# Substitutions in a minibinder against a KTSC domain protein

Our target was a KTSC domain-containing protein from Bacillota.

Target sequence: MKKIIGNLLYDTEKAEKIYSYRSKRKTGSFGAVNFYSWFDIDVYKTKKDNYFIYGCPSDEYKYSLKPFIEEFSEPEFKEILKKIDPDRYTEFGFDDIEEA

Starting minibinder sequence: GSNDPNNPTLRPEDLEKGPDDPKILTIDRDVPIGNSLTVTLTDDIKLTFRVERDSDDKARVVITDLAGRTMTKIFVKPKGSDVLRLRLPIKLTN

The predicted pose of the binder on its target:
Amino acid sequence: MKKIIGNLLYDTEKAEKIYSYRSKRKTGSFGAVNFYSWFDIDVYKTKKDNYFIYGCPSDEYKYSLKPFIEEFSEPEFKEILKKIDPDRYTEFGFDDIEEA
Amino acid sequence: GSNDPNNPTLRPEDLEKGPDDPKILTIDRDVPIGNSLTVTLTDDIKLTFRVERDSDDKARVVITDLAGRTMTKIFVKPKGSDVLRLRLPIKLTN
């Protein structure tokens, strides 16, 4: 999948997929009720070290949604790893965690 | 008629709370094509999910509130099935 954001072309076929996770994201609302859905999120890193994500609706029994590409960043990737996969944080070359 | 077997009513205690945000409540019920599911979140906030066939692998869900406003969402279902697994995490805005 390809997307142009500003002057940058993001292309899942030309970037490296470095991580995958599942995320619950707001997909709409009806009055005071917000709807969510599960997405399979792939984190990509370009040869120029730019991050982006590709999100695809889960293939479980969910309502139909479109895949997307969004800008992403190394700080955002670090926060995801800290939250959901702290044991693998150093695997990505991140060594900025101290013991309390 | 809130006890209609073709339109059961769920309340917040009948819904699974999210592990990371307990205010996210997940609807997760099998609903036959042609049936409905009603979710009462508060005395003033009630949604009815009416399940219709859209195609062999999709169901159309018409969501109605107490004011009679409607919204439509398309859900994926198994091909050839007459039952939709209606799975939808929801959260009140406040």

Every structure and outcome here was computed, and none was confirmed by experiment.

## Ile45Met

We began in the binder's third strand, where Ile45 only grazed the target's Ala32 and Val33. For the Ile45Met variant, predicted binding persisted essentially unchanged. Methionine did settle against Val33, but trading one hydrophobic side chain for another apparently added little. The starting design remained the current lead.

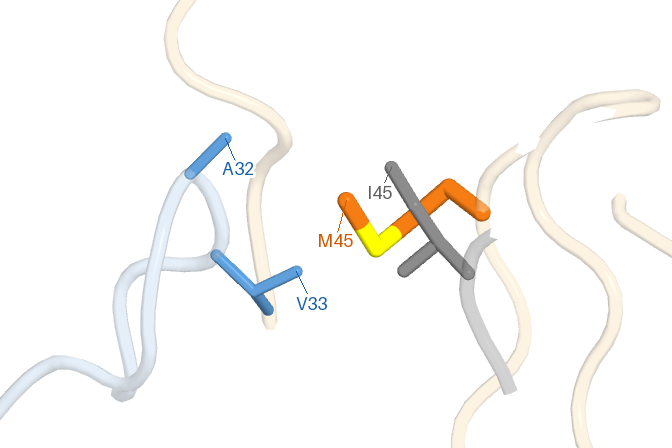
Ile45Met, with the old side chain in gray, the new one in orange, and target residues Ala32 and Val33 in blue. Dashes in these pictures mark polar contacts in a single prediction; a bond that most other predictions lack is treated as absent in the text.

## Leu92Ile

Leu92, in the binder's sixth strand, brushed the same target pair, Ala32 and Val33. Leu92Ile was predicted to be neutral for binding and was left behind. Isoleucine made only faint contact with Ala32, so the branching of this side chain probably mattered little.

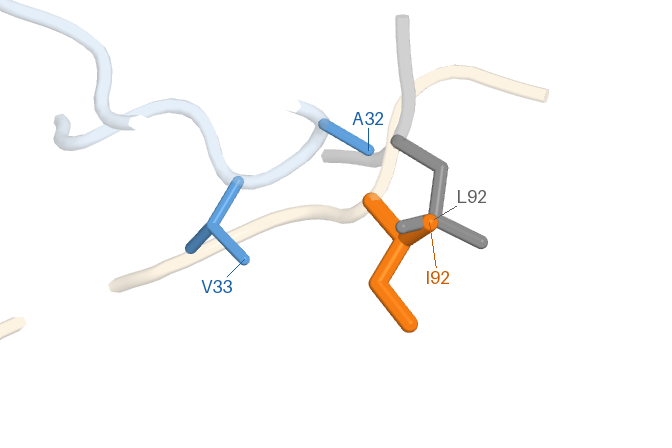
Leu92Ile beside the target's Ala32 and Val33.

## Lys91Tyr

Next door, binder Lys91 formed a backbone hydrogen bond with target Asn34 and lay against Tyr36. Lys91Tyr seemed to diminish predicted affinity, so the current lead stood.

Tyrosine kept those contacts and even added packing and hydrogen bonding with Asn34. Elsewhere, however, binder Thr93 stopped packing against target Ala32, and binder Val76 lost its backbone bond to target Lys62. Fitting the bulky ring may have shifted how the binder sat.

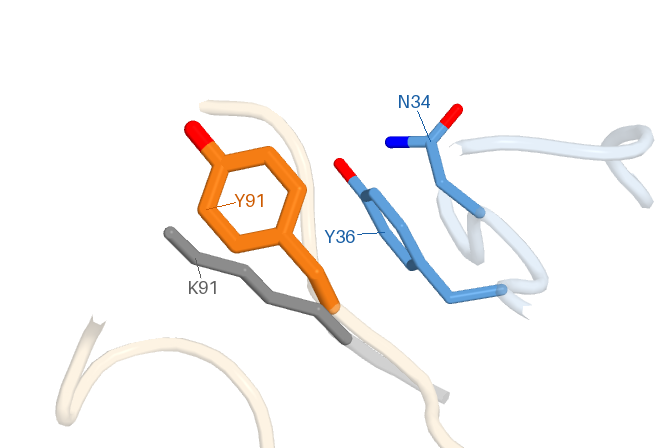
Lys91Tyr with the target's Asn34 and Tyr36.

## Met71Ala + Arg87Ser + Pro89Ala

In the binder's fifth strand, Met71 rested on target Phe30 and Phe35. In its sixth, Arg87 touched target Trp38 and formed a salt bridge with Glu60, close to the like charges of Arg22 and Lys62. Binder Pro89 met target Lys24 and Tyr36. Carrying Met71Ala + Arg87Ser + Pro89Ala, the binder formed a modelled interaction that roughly matched that of the current lead, which stayed.

Ala71 still reached Phe30, Ser87 had no steady partner, and Ala89 preserved proline's contacts, including a backbone bond to Tyr36. Relief from charge repulsion may have offset the lost contacts, though the individual effects could not be separated.

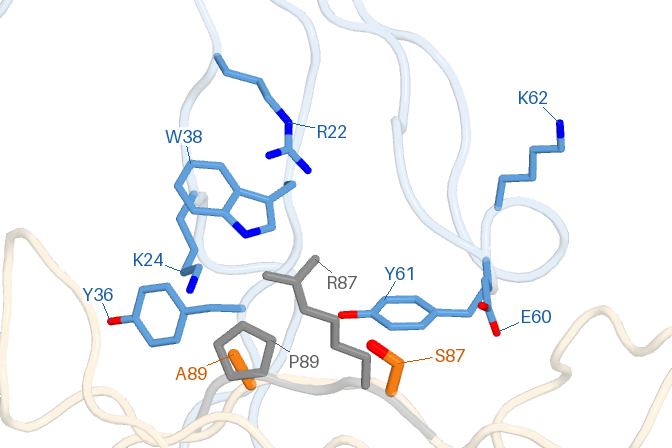
Pro89Ala and Arg87Ser among the target's Arg22, Lys24, Tyr36, Trp38, Glu60, Tyr61 and Lys62.

## Pro78Lys

Pro78 sat in a binder loop with no consistent target contact. The computed effect of Pro78Lys on binding was neutral, and proline stayed. Lysine found no partner either, which probably explained the result, although binder Arg87 picked up a salt bridge with target Asp59.

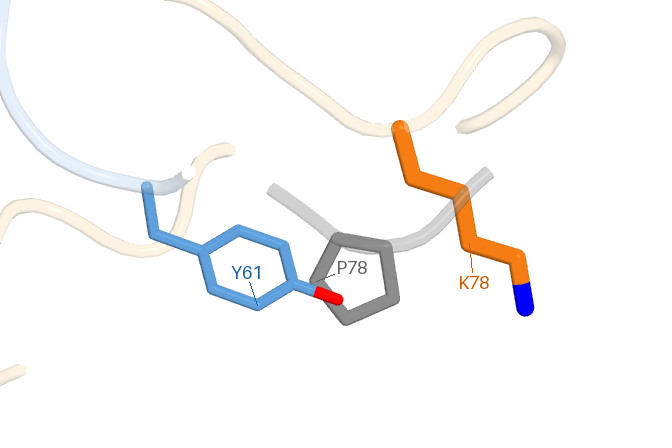
Pro78Lys shown with the target's Tyr61.

## Arg69Lys

Arg69, in the binder's fifth strand, leaned on target Phe30. Applied to the current lead, Arg69Lys was binding-neutral in the prediction and was not kept. Lysine leaned on the same ring, suggesting that either long side chain could supply the packing.

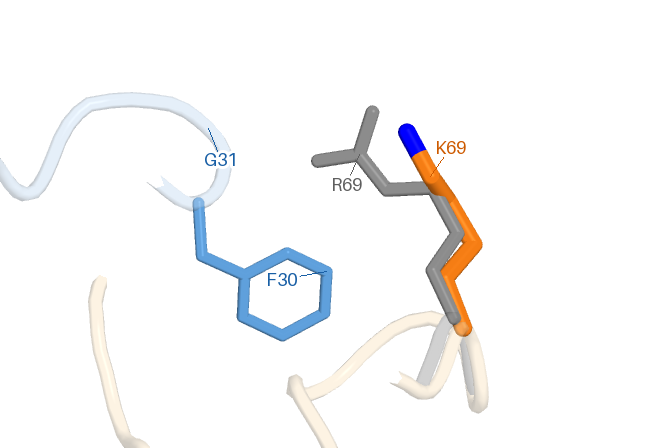
Arg69Lys near the target's Phe30 and Gly31.

## Lys73Phe

Further along that strand, binder Lys73 lay against target Tyr63. For the Lys73Phe variant, modelled binding stayed about the same, and the current lead held.

The new ring met target Phe35, while binder Ile74 and Val76 lost their backbone bonds to target Ser64 and Lys62, respectively. Aromatic packing may have been gained at the price of hydrogen bonding.

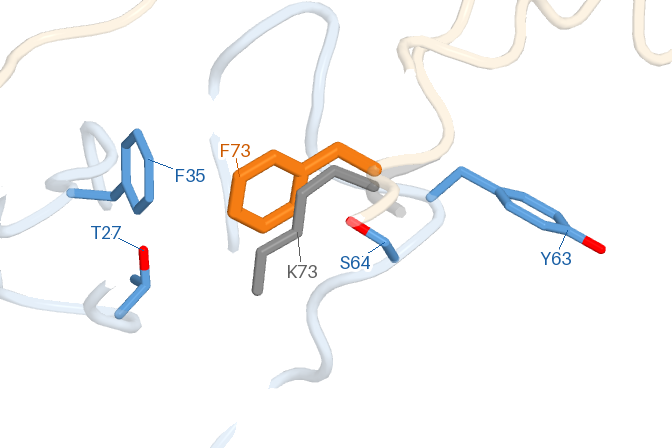
Lys73Phe with the target's Thr27, Phe35, Tyr63 and Ser64.

## Ile90Val

Ile90, in the binder's sixth strand, nestled against target Val33 and Phe35. Ile90Val was neutral for predicted binding, and isoleucine was retained. Valine, one carbon smaller, reached both partners and was presumably still large enough for this hydrophobic patch.

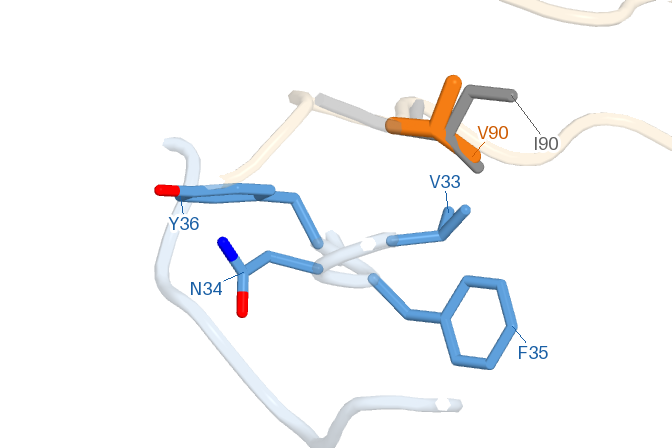
Ile90Val facing the target's Val33, Asn34, Phe35 and Tyr36.

## Lys58Gly + Phe75Asn + Ile90Ser

Lys58, in the binder's fourth strand, skimmed target Ser64, while Phe75, in its fifth, rested on target Lys62 and Tyr63. Binder Ile90 covered target Val33 and Phe35. Lys58Gly + Phe75Asn + Ile90Ser seemed to diminish predicted affinity sharply, and the design was dropped.

The binder could no longer be placed reliably on the target, leaving us no contacts to inspect. Small polar residues plausibly stripped away hydrophobic packing, and glycine may have loosened a strand, but no single substitution could be blamed.

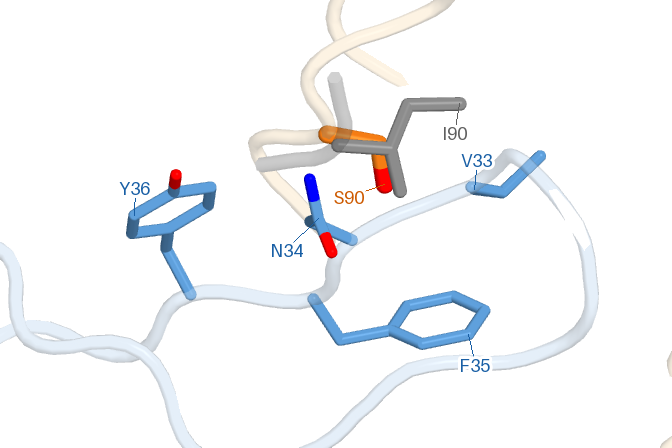
Ile90Ser shown with the target's Val33, Asn34, Phe35 and Tyr36.

## Leu92Glu

This design returned us to binder Leu92 and its glancing contact with target Ala32 and Val33. Carrying Leu92Glu, the binder was predicted to interact about as strongly as the current lead, which it did not replace. Glutamate merely brushed Ala32. Tolerance of even a charge suggested that this side chain lay outside the buried interface.

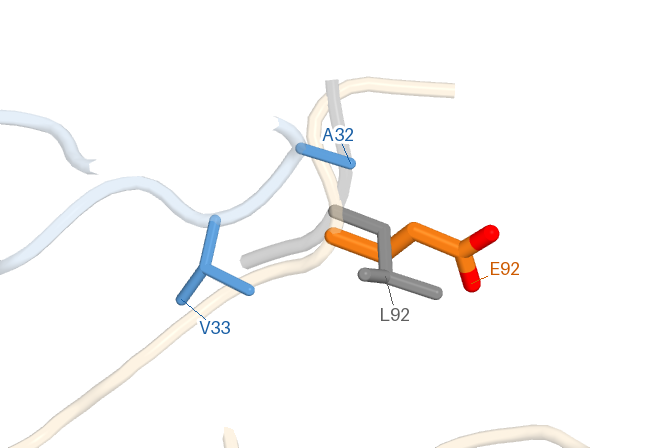
Leu92Glu beside the target's Ala32 and Val33.

## Asp54Glu

Asp54, in the binder's third strand, had no lasting contact with the target. The predicted effect of Asp54Glu on binding was neutral, so aspartate stayed. Glutamate offered the same charge on a longer arm, but apparently remained too distant to matter.

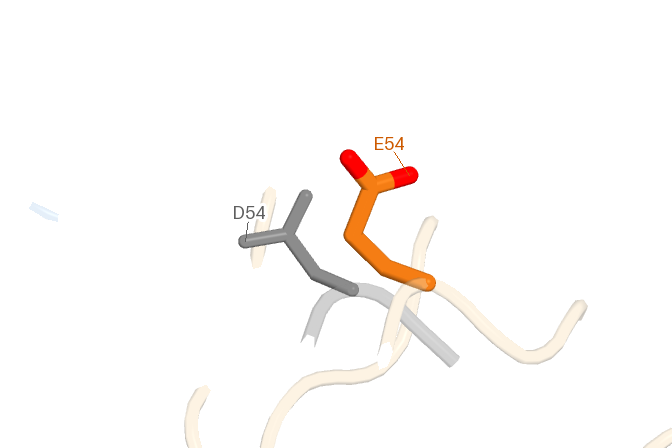
Asp54Glu, with no target residue near enough to be drawn.

## Phe75Tyr + Arg85Met + Lys91Tyr

Phe75, in the binder's fifth strand, touched target Lys62 and Tyr63. In its sixth strand, Arg85 leaned on target Tyr61, and Lys91 met target Asn34 and Tyr36. Applied to the current lead, Phe75Tyr + Arg85Met + Lys91Tyr disfavored predicted binding, and none of the three was carried forward.

Tyr75 only grazed target Tyr63 and Ser64, and Met85 had no steady contact. Tyr91 kept both of lysine's partners, but binder Thr93 again lost its packing against target Ala32. Lys91Tyr had been unfavorable alone and probably contributed.

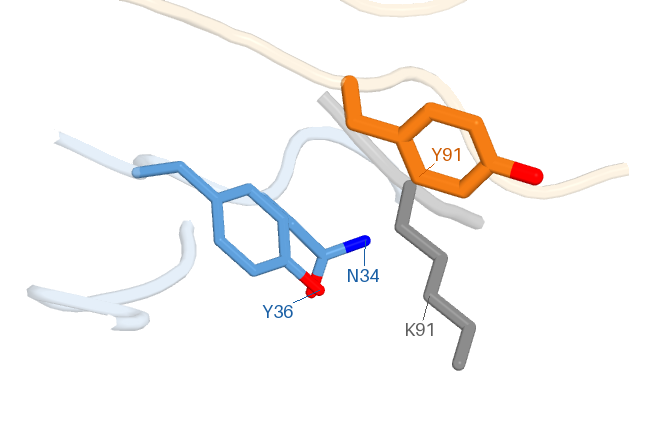
Lys91Tyr beside the target's Asn34 and Tyr36.

## Gly18Asp

Gly18 lay in a binder loop, just within reach of target Lys24. For the Gly18Asp variant, predicted binding improved, and this design became the current lead.

Aspartate packed against Lys24 and formed a salt bridge with it, with no contact changes elsewhere. The likely reason for the gain was simple: a negative side chain now met a positive one where glycine had offered no side chain at all.

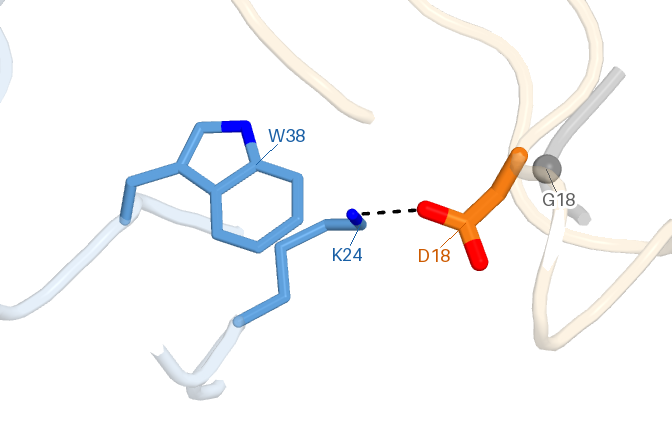
Gly18Asp with the target's Lys24 and Trp38.

## Pro78Lys, revisited

With Asp18 in place, the binder's loop residue Pro78 still lacked a steady target partner. Pro78Lys was again predicted to be neutral for binding, and proline was kept. As before, lysine made no lasting contact, suggesting that an added charge was of little use without a partner in reach.

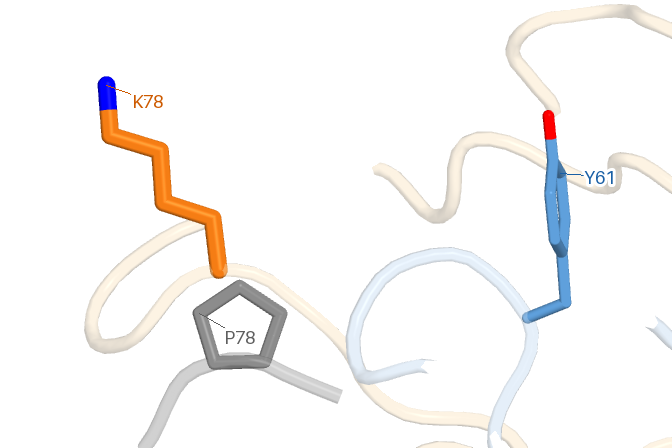
Pro78Lys with the target's Tyr61.

## Asp65Phe

Asp65, in the binder's fourth strand, lay against target Phe30. Asp65Phe seemed to enhance predicted affinity and joined Gly18Asp in the current lead.

Phenylalanine covered both Phe30 and Gly31, although binder Leu47 lost contact with Phe30. Further away, binder Asp57 gained a hydrogen bond to target Tyr63, and binder Val76 a backbone bond to target Glu60. Either the broader nonpolar contact or these distant adjustments could have produced the gain.

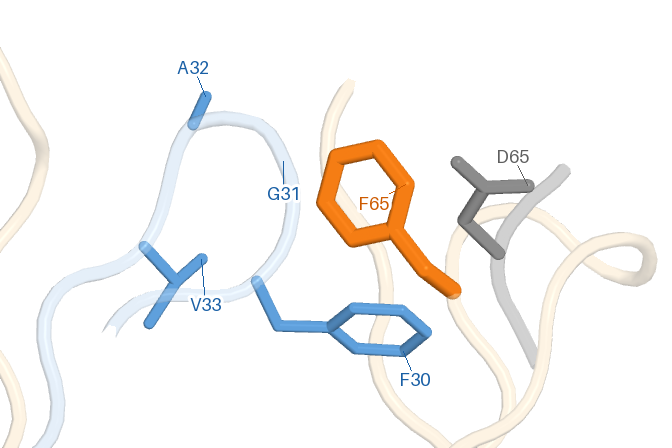
Asp65Phe with the target's Phe30, Gly31, Ala32 and Val33.

## Phe65Asp + Ile90Leu + Thr93Ala

Binder Phe65 now covered target Phe30 and Gly31, binder Ile90 met target Val33 and Phe35, and the binder's loop residue Thr93 hydrogen-bonded to target Ala32 through both backbone and side chain. Carrying Phe65Asp + Ile90Leu + Thr93Ala, the binder formed a modelled interaction on a par with that of the current lead, which stayed.

Asp65 kept Phe30, Leu90 kept both hydrophobic partners, and Ala93 kept its packing and backbone bond. Binder Leu47 and Phe49 gained contact with target Phe30 and Phe35, respectively, perhaps compensating for the missing ring and hydroxyl.

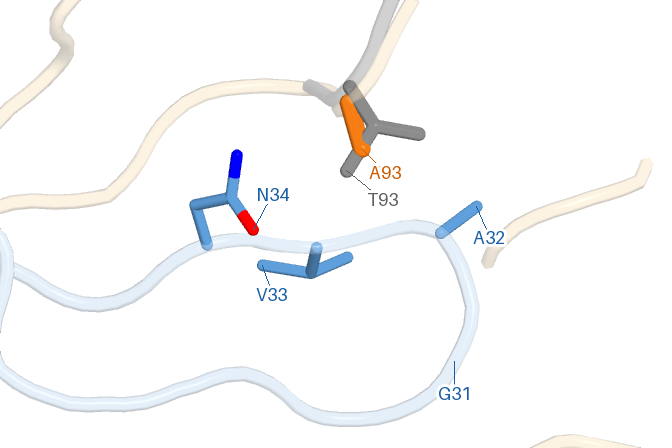
Thr93Ala near the target's Gly31, Ala32, Val33 and Asn34.

## Ile63Thr + Ile90Gln + Lys91Gly

Ile63, in the binder's fourth strand, pressed on target Phe30 and Phe35, while binder Ile90 and Lys91 ran along the target strand from Val33 to Tyr36. The predicted effect of Ile63Thr + Ile90Gln + Lys91Gly on binding was strongly negative, and the current lead stood.

No trustworthy arrangement of the complex emerged. Polar side chains probably suited the hydrophobic patch poorly, and glycine may have destabilized the strand pairing, but their shares were unresolved.

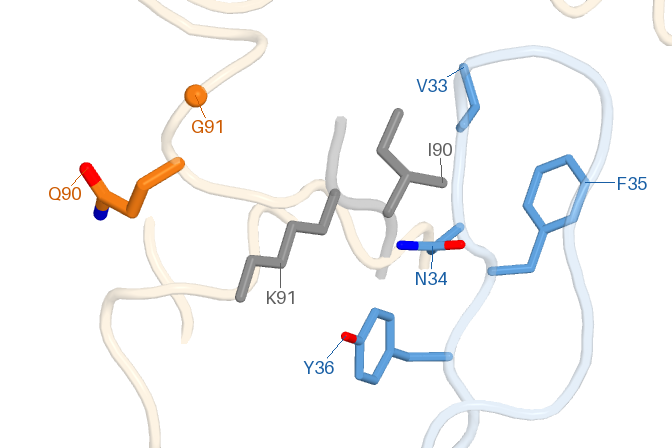
Ile90Gln and Lys91Gly, laid onto the earlier design's pose, with the target's Val33, Asn34, Phe35 and Tyr36.

## Thr26Ile + Phe65Asp + Val76Ala

Thr26, in the binder's first strand, had no steady target partner. Binder Phe65 covered target Phe30 and Gly31, and Val76, in the binder's fifth strand, touched target Glu60, Lys62 and Tyr63. Applied to the current lead, Thr26Ile + Phe65Asp + Val76Ala favored predicted binding, and all three were kept.

Ile26 reached target Trp38, Ala76 preserved valine's contacts, and Asp65 touched Phe30, as binder Leu47 did once more. New hydrophobic packing on Trp38 was a plausible explanation, but no design isolated it.

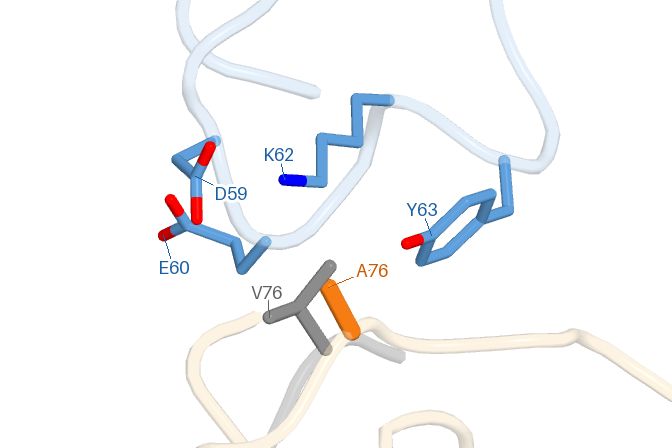
Val76Ala with the target's Asp59, Glu60, Lys62 and Tyr63.

## What this target wanted from a binder

The best design overall carried Gly18Asp + Thr26Ile + Val76Ala. Its interface was confidently modelled, and its predicted binding ranked far above that of the start.

Final sequence: GSNDPNNPTLRPEDLEKDPDDPKILIIDRDVPIGNSLTVTLTDDIKLTFRVERDSDDKARVVITDLAGRTMTKIFAKPKGSDVLRLRLPIKLTN

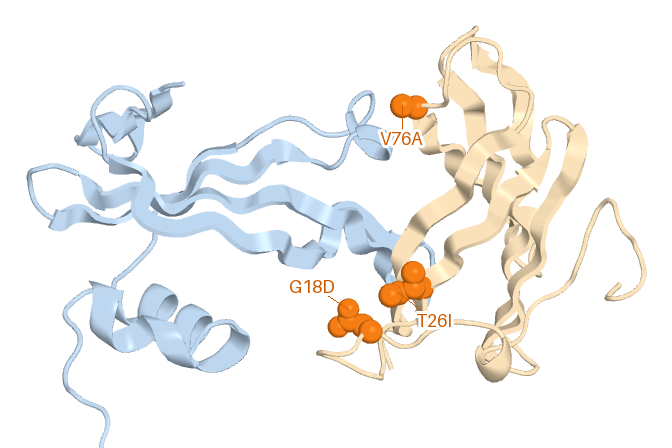
The whole final complex, with the target in pale blue, the binder in pale orange, and side chains that differ from the start as orange spheres.

The predictions favored hydrophobic cover for target Phe30, Val33 and Phe35, supplied by binder Leu41, Leu47, Ile63, Leu88 and Ile90. Position 90 accepted valine or, in combination, leucine. Backbone bonds from binder positions 89, 91 and 93 to target Tyr36, Asn34 and Ala32 aligned the chains.

Around that center, the predictions favored aspartate at binder position 18, opposite target Lys24. The best design also placed hydrophobic Ile26 against target Trp38, while alanine sufficed at binder position 76. Phenylalanine at 65 helped alone but proved dispensable in combination.

The predictions argued against tyrosine at binder position 91 and, most strongly, against combinations that made Ile90 and either Ile63 or Phe75 polar while putting glycine into a strand.